Substitutions in a nanobody against limonene-1,2-epoxide hydrolase

Target, limonene-1,2-epoxide hydrolase from Pseudonocardiaceae: MARQFGLLHRLYTECEVEITNIATNGEVVLTERFDVIRRGNWSARFWVCGTFVVRGGRVVLWRDYYDQAAFLGSCLAGVGRVAVAGVRGKR

Starting nanobody, numbered sequentially along the chain: EVQLVESGGGLVQPGGSLRLSCAASDYLSSFILTGWYRQAPGKGREFVAAILLNGSTHYADSVKGRFTISRDNSKNTVYLQMNSLRAEDTAVYYCAAERLGGGLYSYWGQGTQVTVSS

A model of the two together, with the target as the first chain:
């Protein structure tokens, strides 16, 4: 069972998934993707590798793996982008 | 809010064909899978067919060889071609989709009635 990341849900209001590769072996689905999380003008994009088991047209198991340092770096880059946009967009 | 809108249901004779459509209000590429379920009166909802983002397809044993799921990403529409229809295929057909977005989210249409009778 993949670990639940409850605090991640508190960082954003939207999440978009850009799947770059997807493969199947029977009921197992493997994905390589970038997840983009957003809150207002803030966004962070990070690389994720995920495994799913699909039975009866439903995902019955889901497990995601990503580098926490890369994730934090993406979040910080997002903060920097908002700060720069705020300086330029303030009138 | 994601909306899924089914169409194409109706009354057909046994052995006939029908094509169901499901129009999504968002890009199909945002869903890891999209599919069809059905519910006959007095019975539980049962899986019919699904198509994964990579195009892999899955079918219930009861419909293999008769039903084909497909999609048109440019129209954000998933199709279910139903051939060789039988009375037991009579049900309300629901479009469903699952999206990743910090969790796994399921979306359902309101359903379209398919009736197979002489």
């Amino acid at each position: 069972m993949a670990r639940q990341f409850g605090l991640l849900h508190r960082l954003y209001t939207e999440c978009e998934v850009e799947i770059t590769n997807i493969a199947t072996n029977g009921e197992v689905v493997l994905t390589e993707r970038f997840d983009v999380i957003r809150r207002g003008n803030w966004s962070a994009r990070f690389w994720v590798c995920g495994t799913f088991v699909v039975r009866g047209g439903r995902v019955v198991l889901w497990r995601d793996y990503y580098d926490q340092a890369a994730f934090l770096g993406s979040c910080l880059a997002g903060v920097g982008r908002v700060a720069v946009a705020g300086v330029r967009g303030k009138r | 809010e994601v909306q899924l809108v089914e169409s194409g249901g109706g009354l057909v004779q046994p052995g006939g064909s029908l094509r169901l459509s499901c129009a999504a209000s968002d890009y199909l590429s945002s869903f890891i899978l999209t599919g069809w379920y059905r519910q006959a009166p007095g019975k539980g909802r049962e899986f019919v067919a699904a198509i994964l983002l990579n195009g892999s397809t899955h079918y219930a044993d009861s419909v293999k060889g008769r039903f084909t799921i497909s999609r048109d990403n440019s129209k954000n529409t998933v199709y279910l071609q139903m051939n060789s229809l039988r009375a037991e295929d009579t049900a309300v057909y629901y479009c469903a989709a699952e999206r990743l977005g910090g969790g796994l989210y399921s979306y359902w249409g309101q359903g379209t009635q398919v009736t197979v009778s002489s």

All structures and binding effects are computed rather than measured, and may be mistaken.

Trial 1. I32→L in CDR1 and L100→Q in CDR3 are made in the starting nanobody, the first parent, which has no reliable pose from which to read contacts. Predicted affinity turns out lower. The variant's placement is also uncertain, so contacts offer no explanation, and the parent stays.

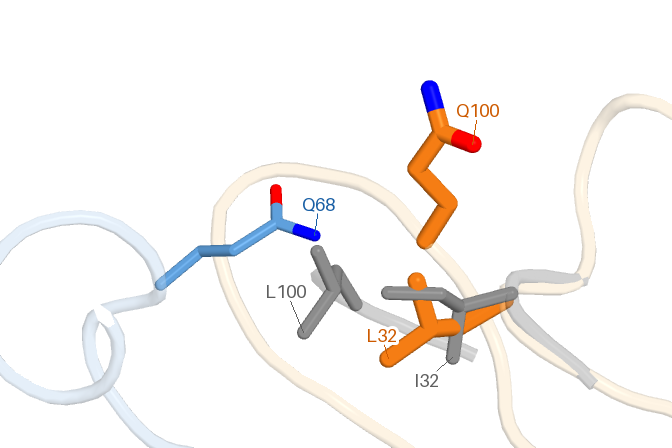
I32→L and L100→Q near target Q68, with the parent laid onto the variant's pose (old side chains gray, new ones orange, target residues blue). Only one of the repeated predictions is pictured each time, with dashes for its possible hydrogen bonds; the text goes by what most predictions agree on, which may be fewer bonds.

Trial 2. L33→D puts a charge in CDR1, replacing a leucine with no established partner. The predicted verdict for binding is impairment. The binder still has no definite position, leaving the cause unknown, and L33 is retained.

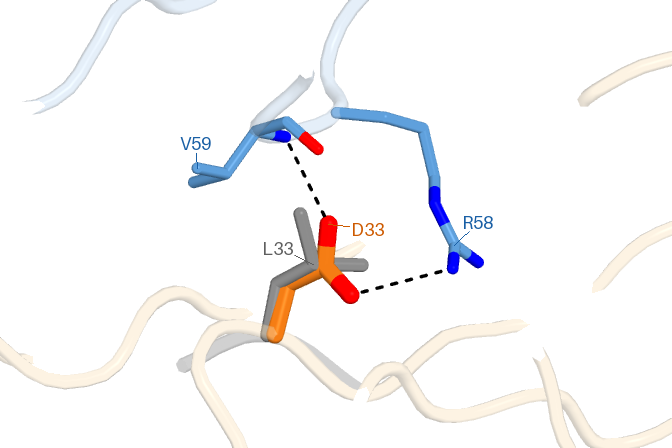
L33→D near target R58 and V59, with the parent laid onto the variant's pose.

Trial 3. L52→I moves the side-chain branch closer to the backbone at a CDR2 position with no known contacts. Modelled engagement of the target intensifies. A credible pose emerges, with I52 resting against target T24. The more constrained side chain may help seat the loop, and this variant becomes the parent.

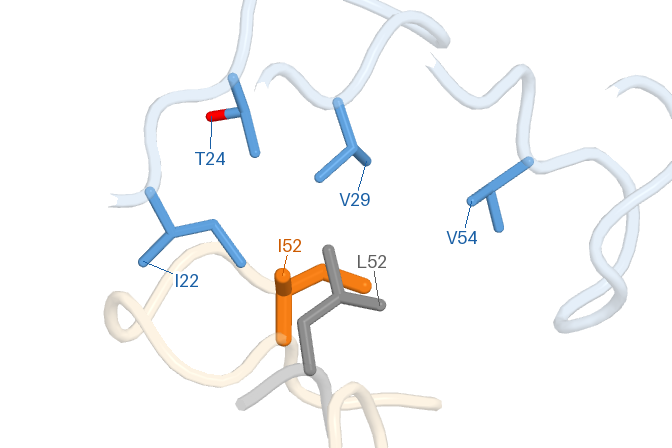
L52→I with target I22, T24, V29 and V54.

Trial 4. N54→Q lengthens a CDR2 residue lying against target I22, while G102→D replaces a CDR3 glycine that grazes target Q4, Y12 and C15. Computed affinity is far lower, and the pose becomes unreliable. The longer amide or the new acid may fit poorly, but their effects cannot be separated. Neither is kept.

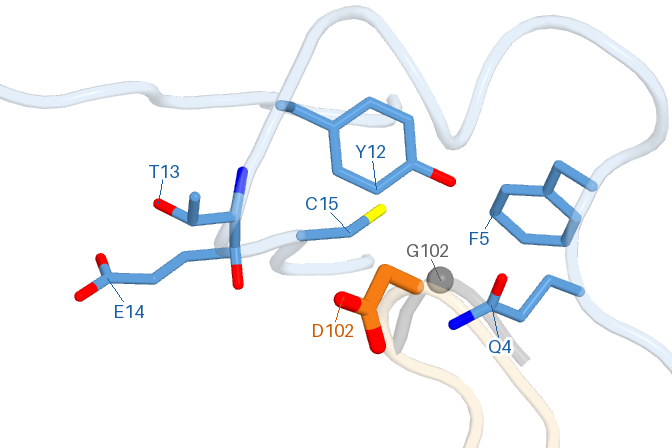
G102→D laid onto the parent's pose, with target Q4, F5, Y12, T13, E14 and C15.

Trial 5. G101→I adds a branched side chain where CDR3 brushes target C15 and V17. The prediction is impaired binding, without a dependable pose. The loop may need glycine's flexibility or small size to pass this strand, and G101 stays.

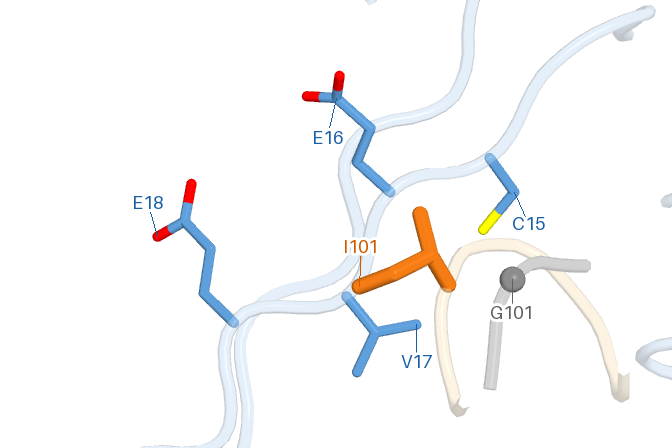
G101→I laid onto the parent's pose, with target C15, E16, V17 and E18.

Trial 6. N54→L and H58→S alter two CDR2 residues, the first in contact with target I22 and the second only skimming target G26. Predicted engagement wanes, and the binder loses its defined placement. Leucine might seem a natural partner for target I22, but its own effect is not isolated. Both substitutions are dropped.

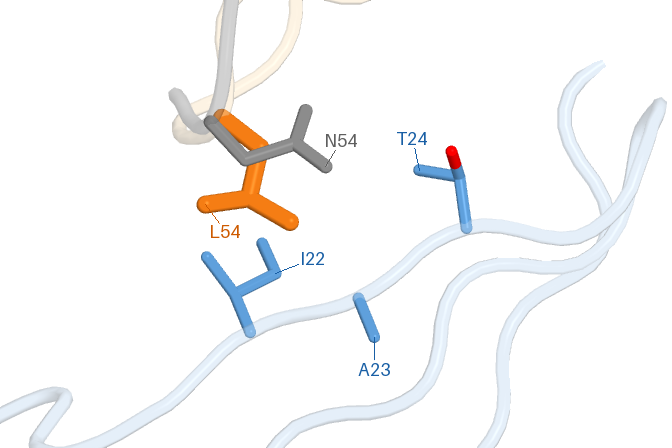
N54→L with target I22, A23 and T24.

Trial 7. L104→W enlarges a CDR3 residue that nestles against target V59 and W62. Modelled affinity comes out lower, and no trustworthy pose remains. The indole is probably too bulky for the space leucine occupies, and the parent is unchanged.

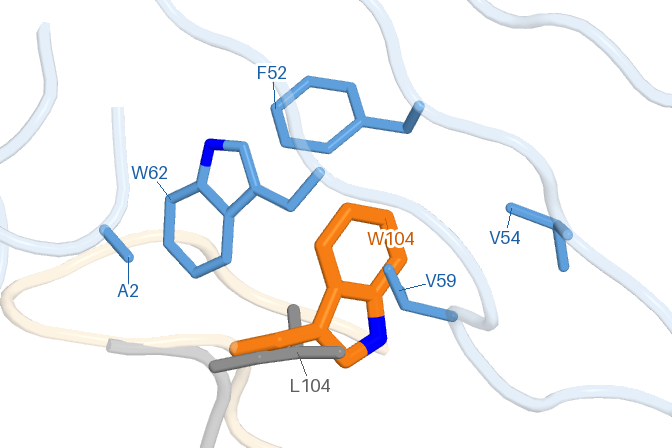
L104→W with target A2, F52, V54, V59 and W62.

Trial 8. S56→D changes a CDR2 serine that sits against target T24, and G101→I again replaces the glycine near target C15 and V17. The computed verdict is impairment, with an uncertain pose. G101→I is unfavorable by itself, so little can be concluded about the aspartate. Neither is carried forward.

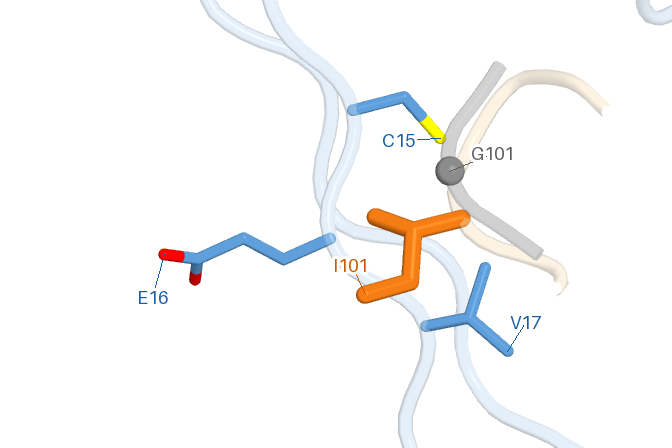
G101→I laid onto the parent's pose, with target C15, E16 and V17.

Trial 9. H58→E puts an acid in place of the CDR2 histidine that skims target G26. Engagement is predicted to strengthen. E58 hydrogen-bonds to the backbone of target G56 and G57, a loop whose glycines likely leave the main chain accessible to a carboxylate. Binder L33 also gains contact with target V54 and G57, and binder E98 bonds to the backbone of target V59. This variant is the new parent.

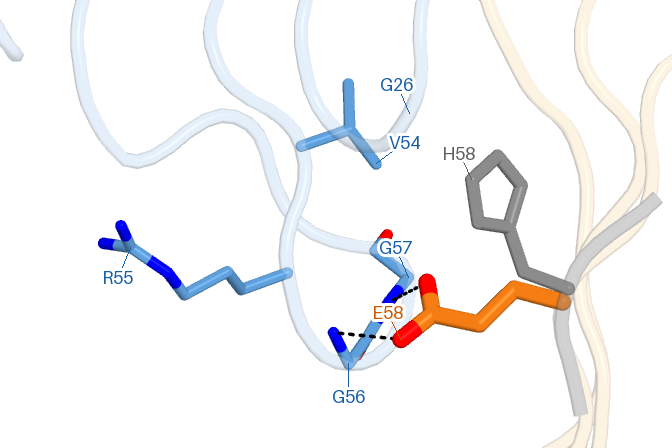
H58→E with target G26, V54, R55, G56 and G57.

Trial 10. L100→R replaces the CDR3 leucine lodged against target V17, R33, F52 and W62. Predicted affinity falls sharply, and the pose is no longer well defined. A positive charge is probably ill suited to a mostly hydrophobic patch that already has an arginine. L100 is retained.

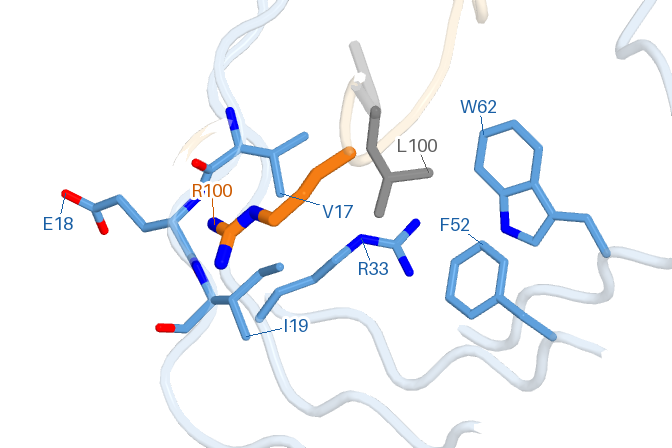
L100→R laid onto the parent's pose, with target V17, E18, I19, R33, F52 and W62.

Trial 11. L104→G removes the binder side chain that meets target V59 and W62. The modelled verdict is severe impairment, with no reliable placement. Glycine presumably leaves this nonpolar surface uncovered and loosens the loop, and it is not adopted.

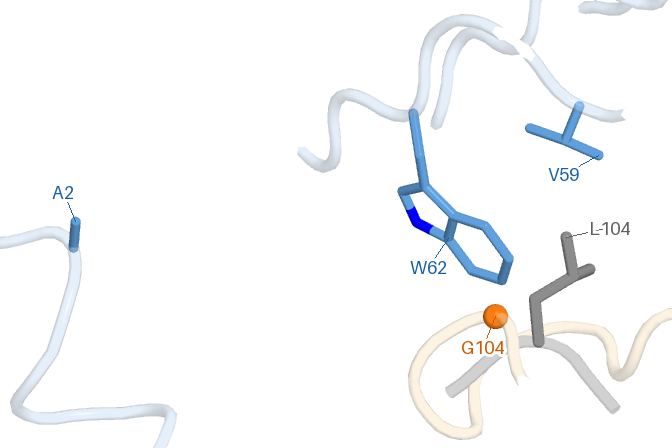
L104→G with target A2, V59 and W62.

Trial 12. L53→I reshapes a CDR2 residue that leans on target I19 and I22. Computed engagement weakens. I53 reaches only target I22, binder S56 parts from target T24, and binder Y37 and E98 lose their hydrogen bonds to the backbone of target G56 and V59, respectively. The altered branching may shift the whole binder, and L53 stays.

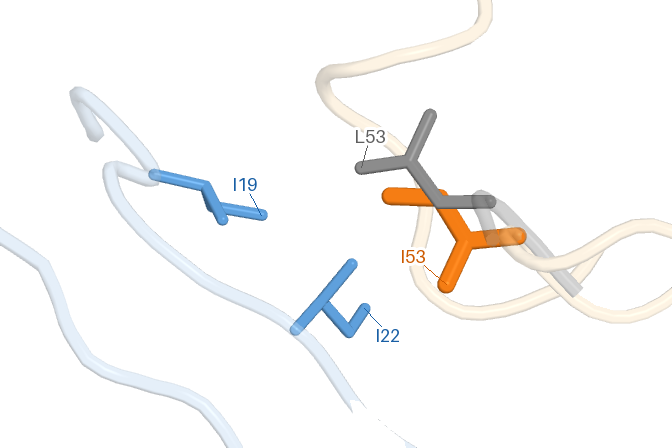
L53→I with target I19 and I22.

Trial 13. L104→N places a polar residue of similar size where the binder's leucine contacts target V59 and W62. Affinity is predicted to be lower, and the pose is indeterminate. Size alone appears insufficient, since an amide is a poor match for these hydrophobic neighbors. The parent stands.

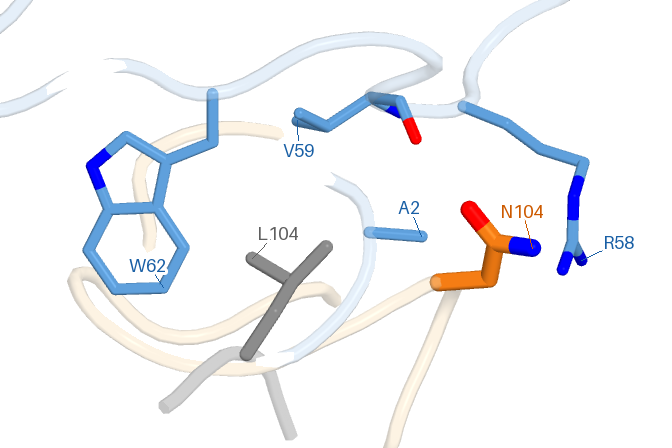
L104→N laid onto the parent's pose, with target A2, R58, V59 and W62.

Trial 14. N54→F introduces a ring where CDR2 meets target I22, and G101→M adds a long side chain where CDR3 grazes target C15 and V17. Binding is predicted to be greatly impaired, and the model finds no convincing pose. Crowding at position 101 would agree with trial 5, although the phenylalanine may also contribute. Both are discarded.

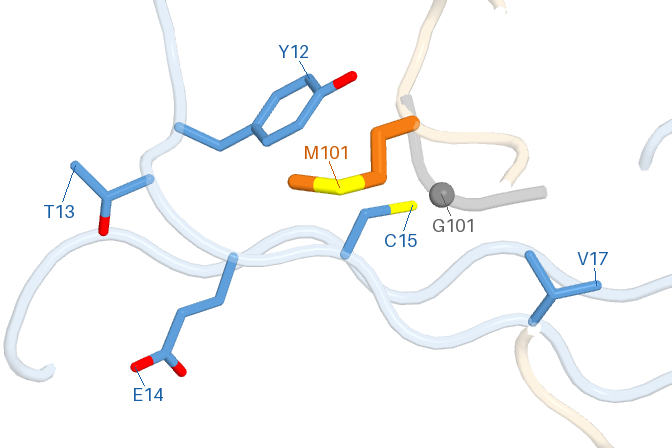
G101→M with target Y12, T13, E14, C15 and V17.

Trial 15. G102→R replaces a CDR3 glycine whose backbone hydrogen-bonds to target Y12. Modelled engagement intensifies greatly. R102 bonds to the backbone of target H9 and Y12 and lies along target Y12 and T13. Binder I32 gains contact with target F52, while binder I52 leaves target T24. Arginine's reach and hydrogen-bond donors likely suit the carbonyls near the end of this target helix, and the variant becomes the parent.

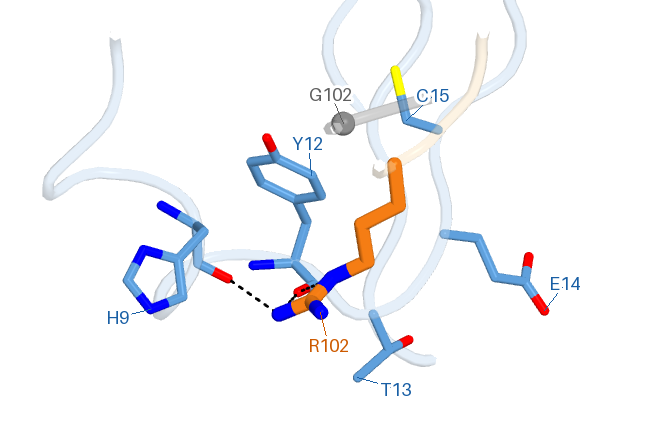
G102→R with target H9, Y12, T13, E14 and C15.

Trial 16. E98→Y and G103→H are made together in CDR3. E98 bonds to the backbone of target V59, and G103 lightly touches target M1, A2, R3 and W62. Computed affinity is about the same. Y98 only brushes target G57, H103 only brushes target H9 and W62, and binder Y37 loses its bond to the backbone of target G56. The contacts do not explain why losing these bonds costs so little. The parent is kept.

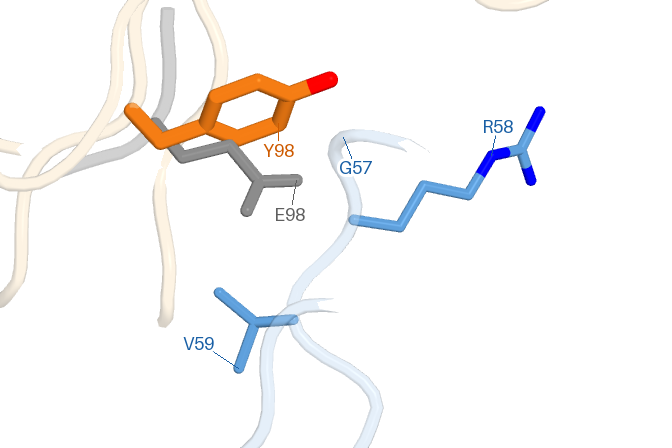
E98→Y with target G57, R58 and V59.

Trial 17. L100→R is made in the current parent, where the leucine contacts target V17, F52 and W62. The predicted verdict is strong impairment. R100 still touches target V17 and W62 and forms a salt bridge with target D64, but it loses target F52 and approaches the like charge of target R33. Binder L104 loses target W62 while gaining a backbone bond with target R3, and binder I32 and Y105 pick up target W62 and A2, respectively. Repulsion and the cost of burying a charge probably outweigh these gains, so L100 stays.

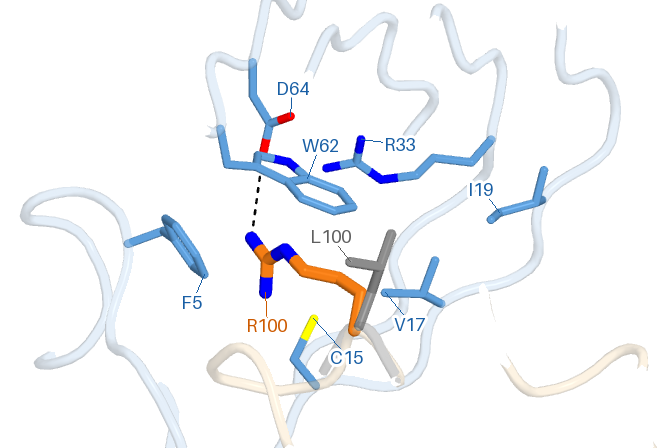
L100→R with target F5, C15, V17, I19, R33, W62 and D64.

Trial 18. L104→P replaces a binder leucine that now shares a backbone hydrogen bond with target M1 and rests on target M1, V59 and W62. Predicted engagement wanes markedly. P104 makes no persistent contact. Binder I52 and R102 lose their packing with target V54 and T13, respectively, although binder E98 gains some with target V59. Proline lacks a backbone NH and restricts the loop, which may account for the losses. It is not kept.

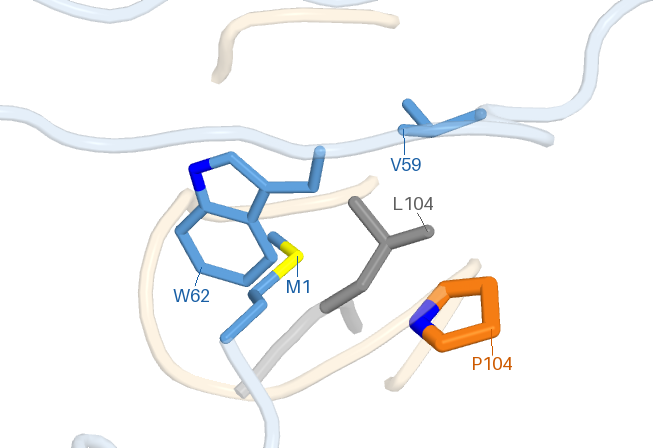
L104→P with target M1, V59 and W62.

Trial 19. I32→F enlarges the CDR1 residue touching target F52, and L104→V shortens the CDR3 residue on target M1, V59 and W62. Predicted affinity turns out higher. F32 spreads across target I19, I22, V29, F52 and V59, while V104 preserves leucine's contacts, including the backbone bond. Binder E58 and E98 gain packing with target R55 and R58, respectively; binder L53 leaves target I22, and binder N54 loses a hydrogen bond to target T24. The ring plausibly fills a hydrophobic hollow, but neither substitution is tested alone. Both are carried forward.

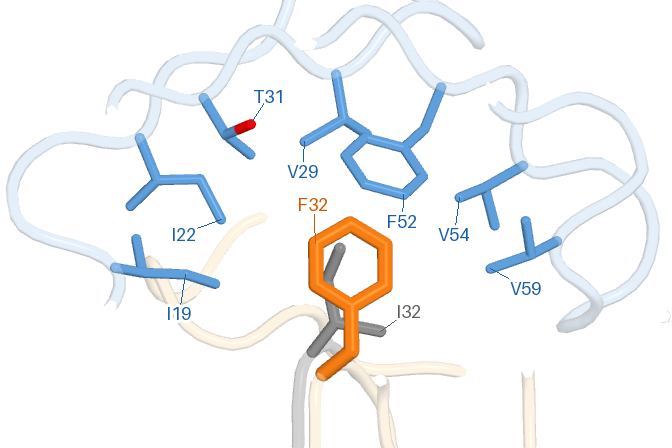
I32→F with target I19, I22, V29, T31, F52, V54 and V59.

The best design overall carries I32→F, L52→I, H58→E, G102→R and L104→V. It has a well-defined modelled interface and is predicted to bind far better than the starting nanobody.

Final sequence: EVQLVESGGGLVQPGGSLRLSCAASDYLSSFFLTGWYRQAPGKGREFVAAIILNGSTEYADSVKGRFTISRDNSKNTVYLQMNSLRAEDTAVYYCAAERLGRGVYSYWGQGTQVTVSS

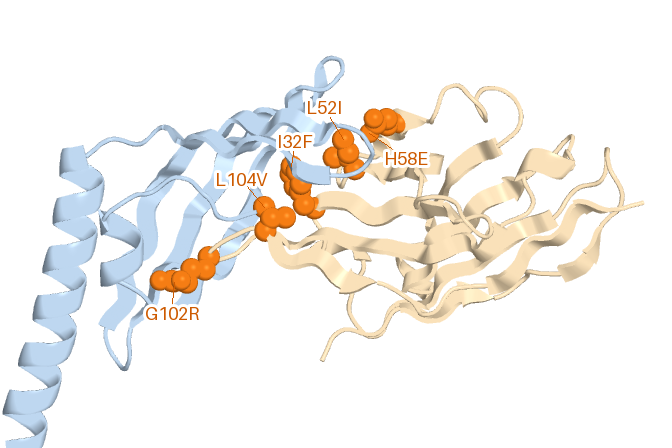
The final complex, with the target pale blue, the binder pale orange and side chains that differ from the start as orange spheres.

The predictions favor a binder that covers the target's hydrophobic strands with nonpolar side chains. Binder F32 spans the patch around target I22 and F52, L100 meets target V17, F52 and W62, and L33 and I52 cover target V54. Position 104 suits a medium-sized aliphatic residue, leucine or, alongside F32, valine, which packs against target V59 and W62 while its backbone pairs with target M1.

Around this core, the models favor hydrogen bonds to the target's backbone. Glutamate at binder position 58 joins framework Y37 in holding the target G56–G57 loop, with binder F47 packed alongside. Arginine at binder position 102 reaches target H9 and Y12 and gives the largest predicted gain. Binder E98 bonds to target V59, although trial 16 suggests that it is replaceable.

The predictions argue against arginine at binder position 100, even with a salt bridge available, and against tryptophan, glycine, asparagine or proline at 104. They also disfavor aspartate at 33, isoleucine at 53 and a bulky residue in place of G101. Binder N54 and S56, beside target I22 and T24, are reasonable to retain, though each is only ever changed together with another residue.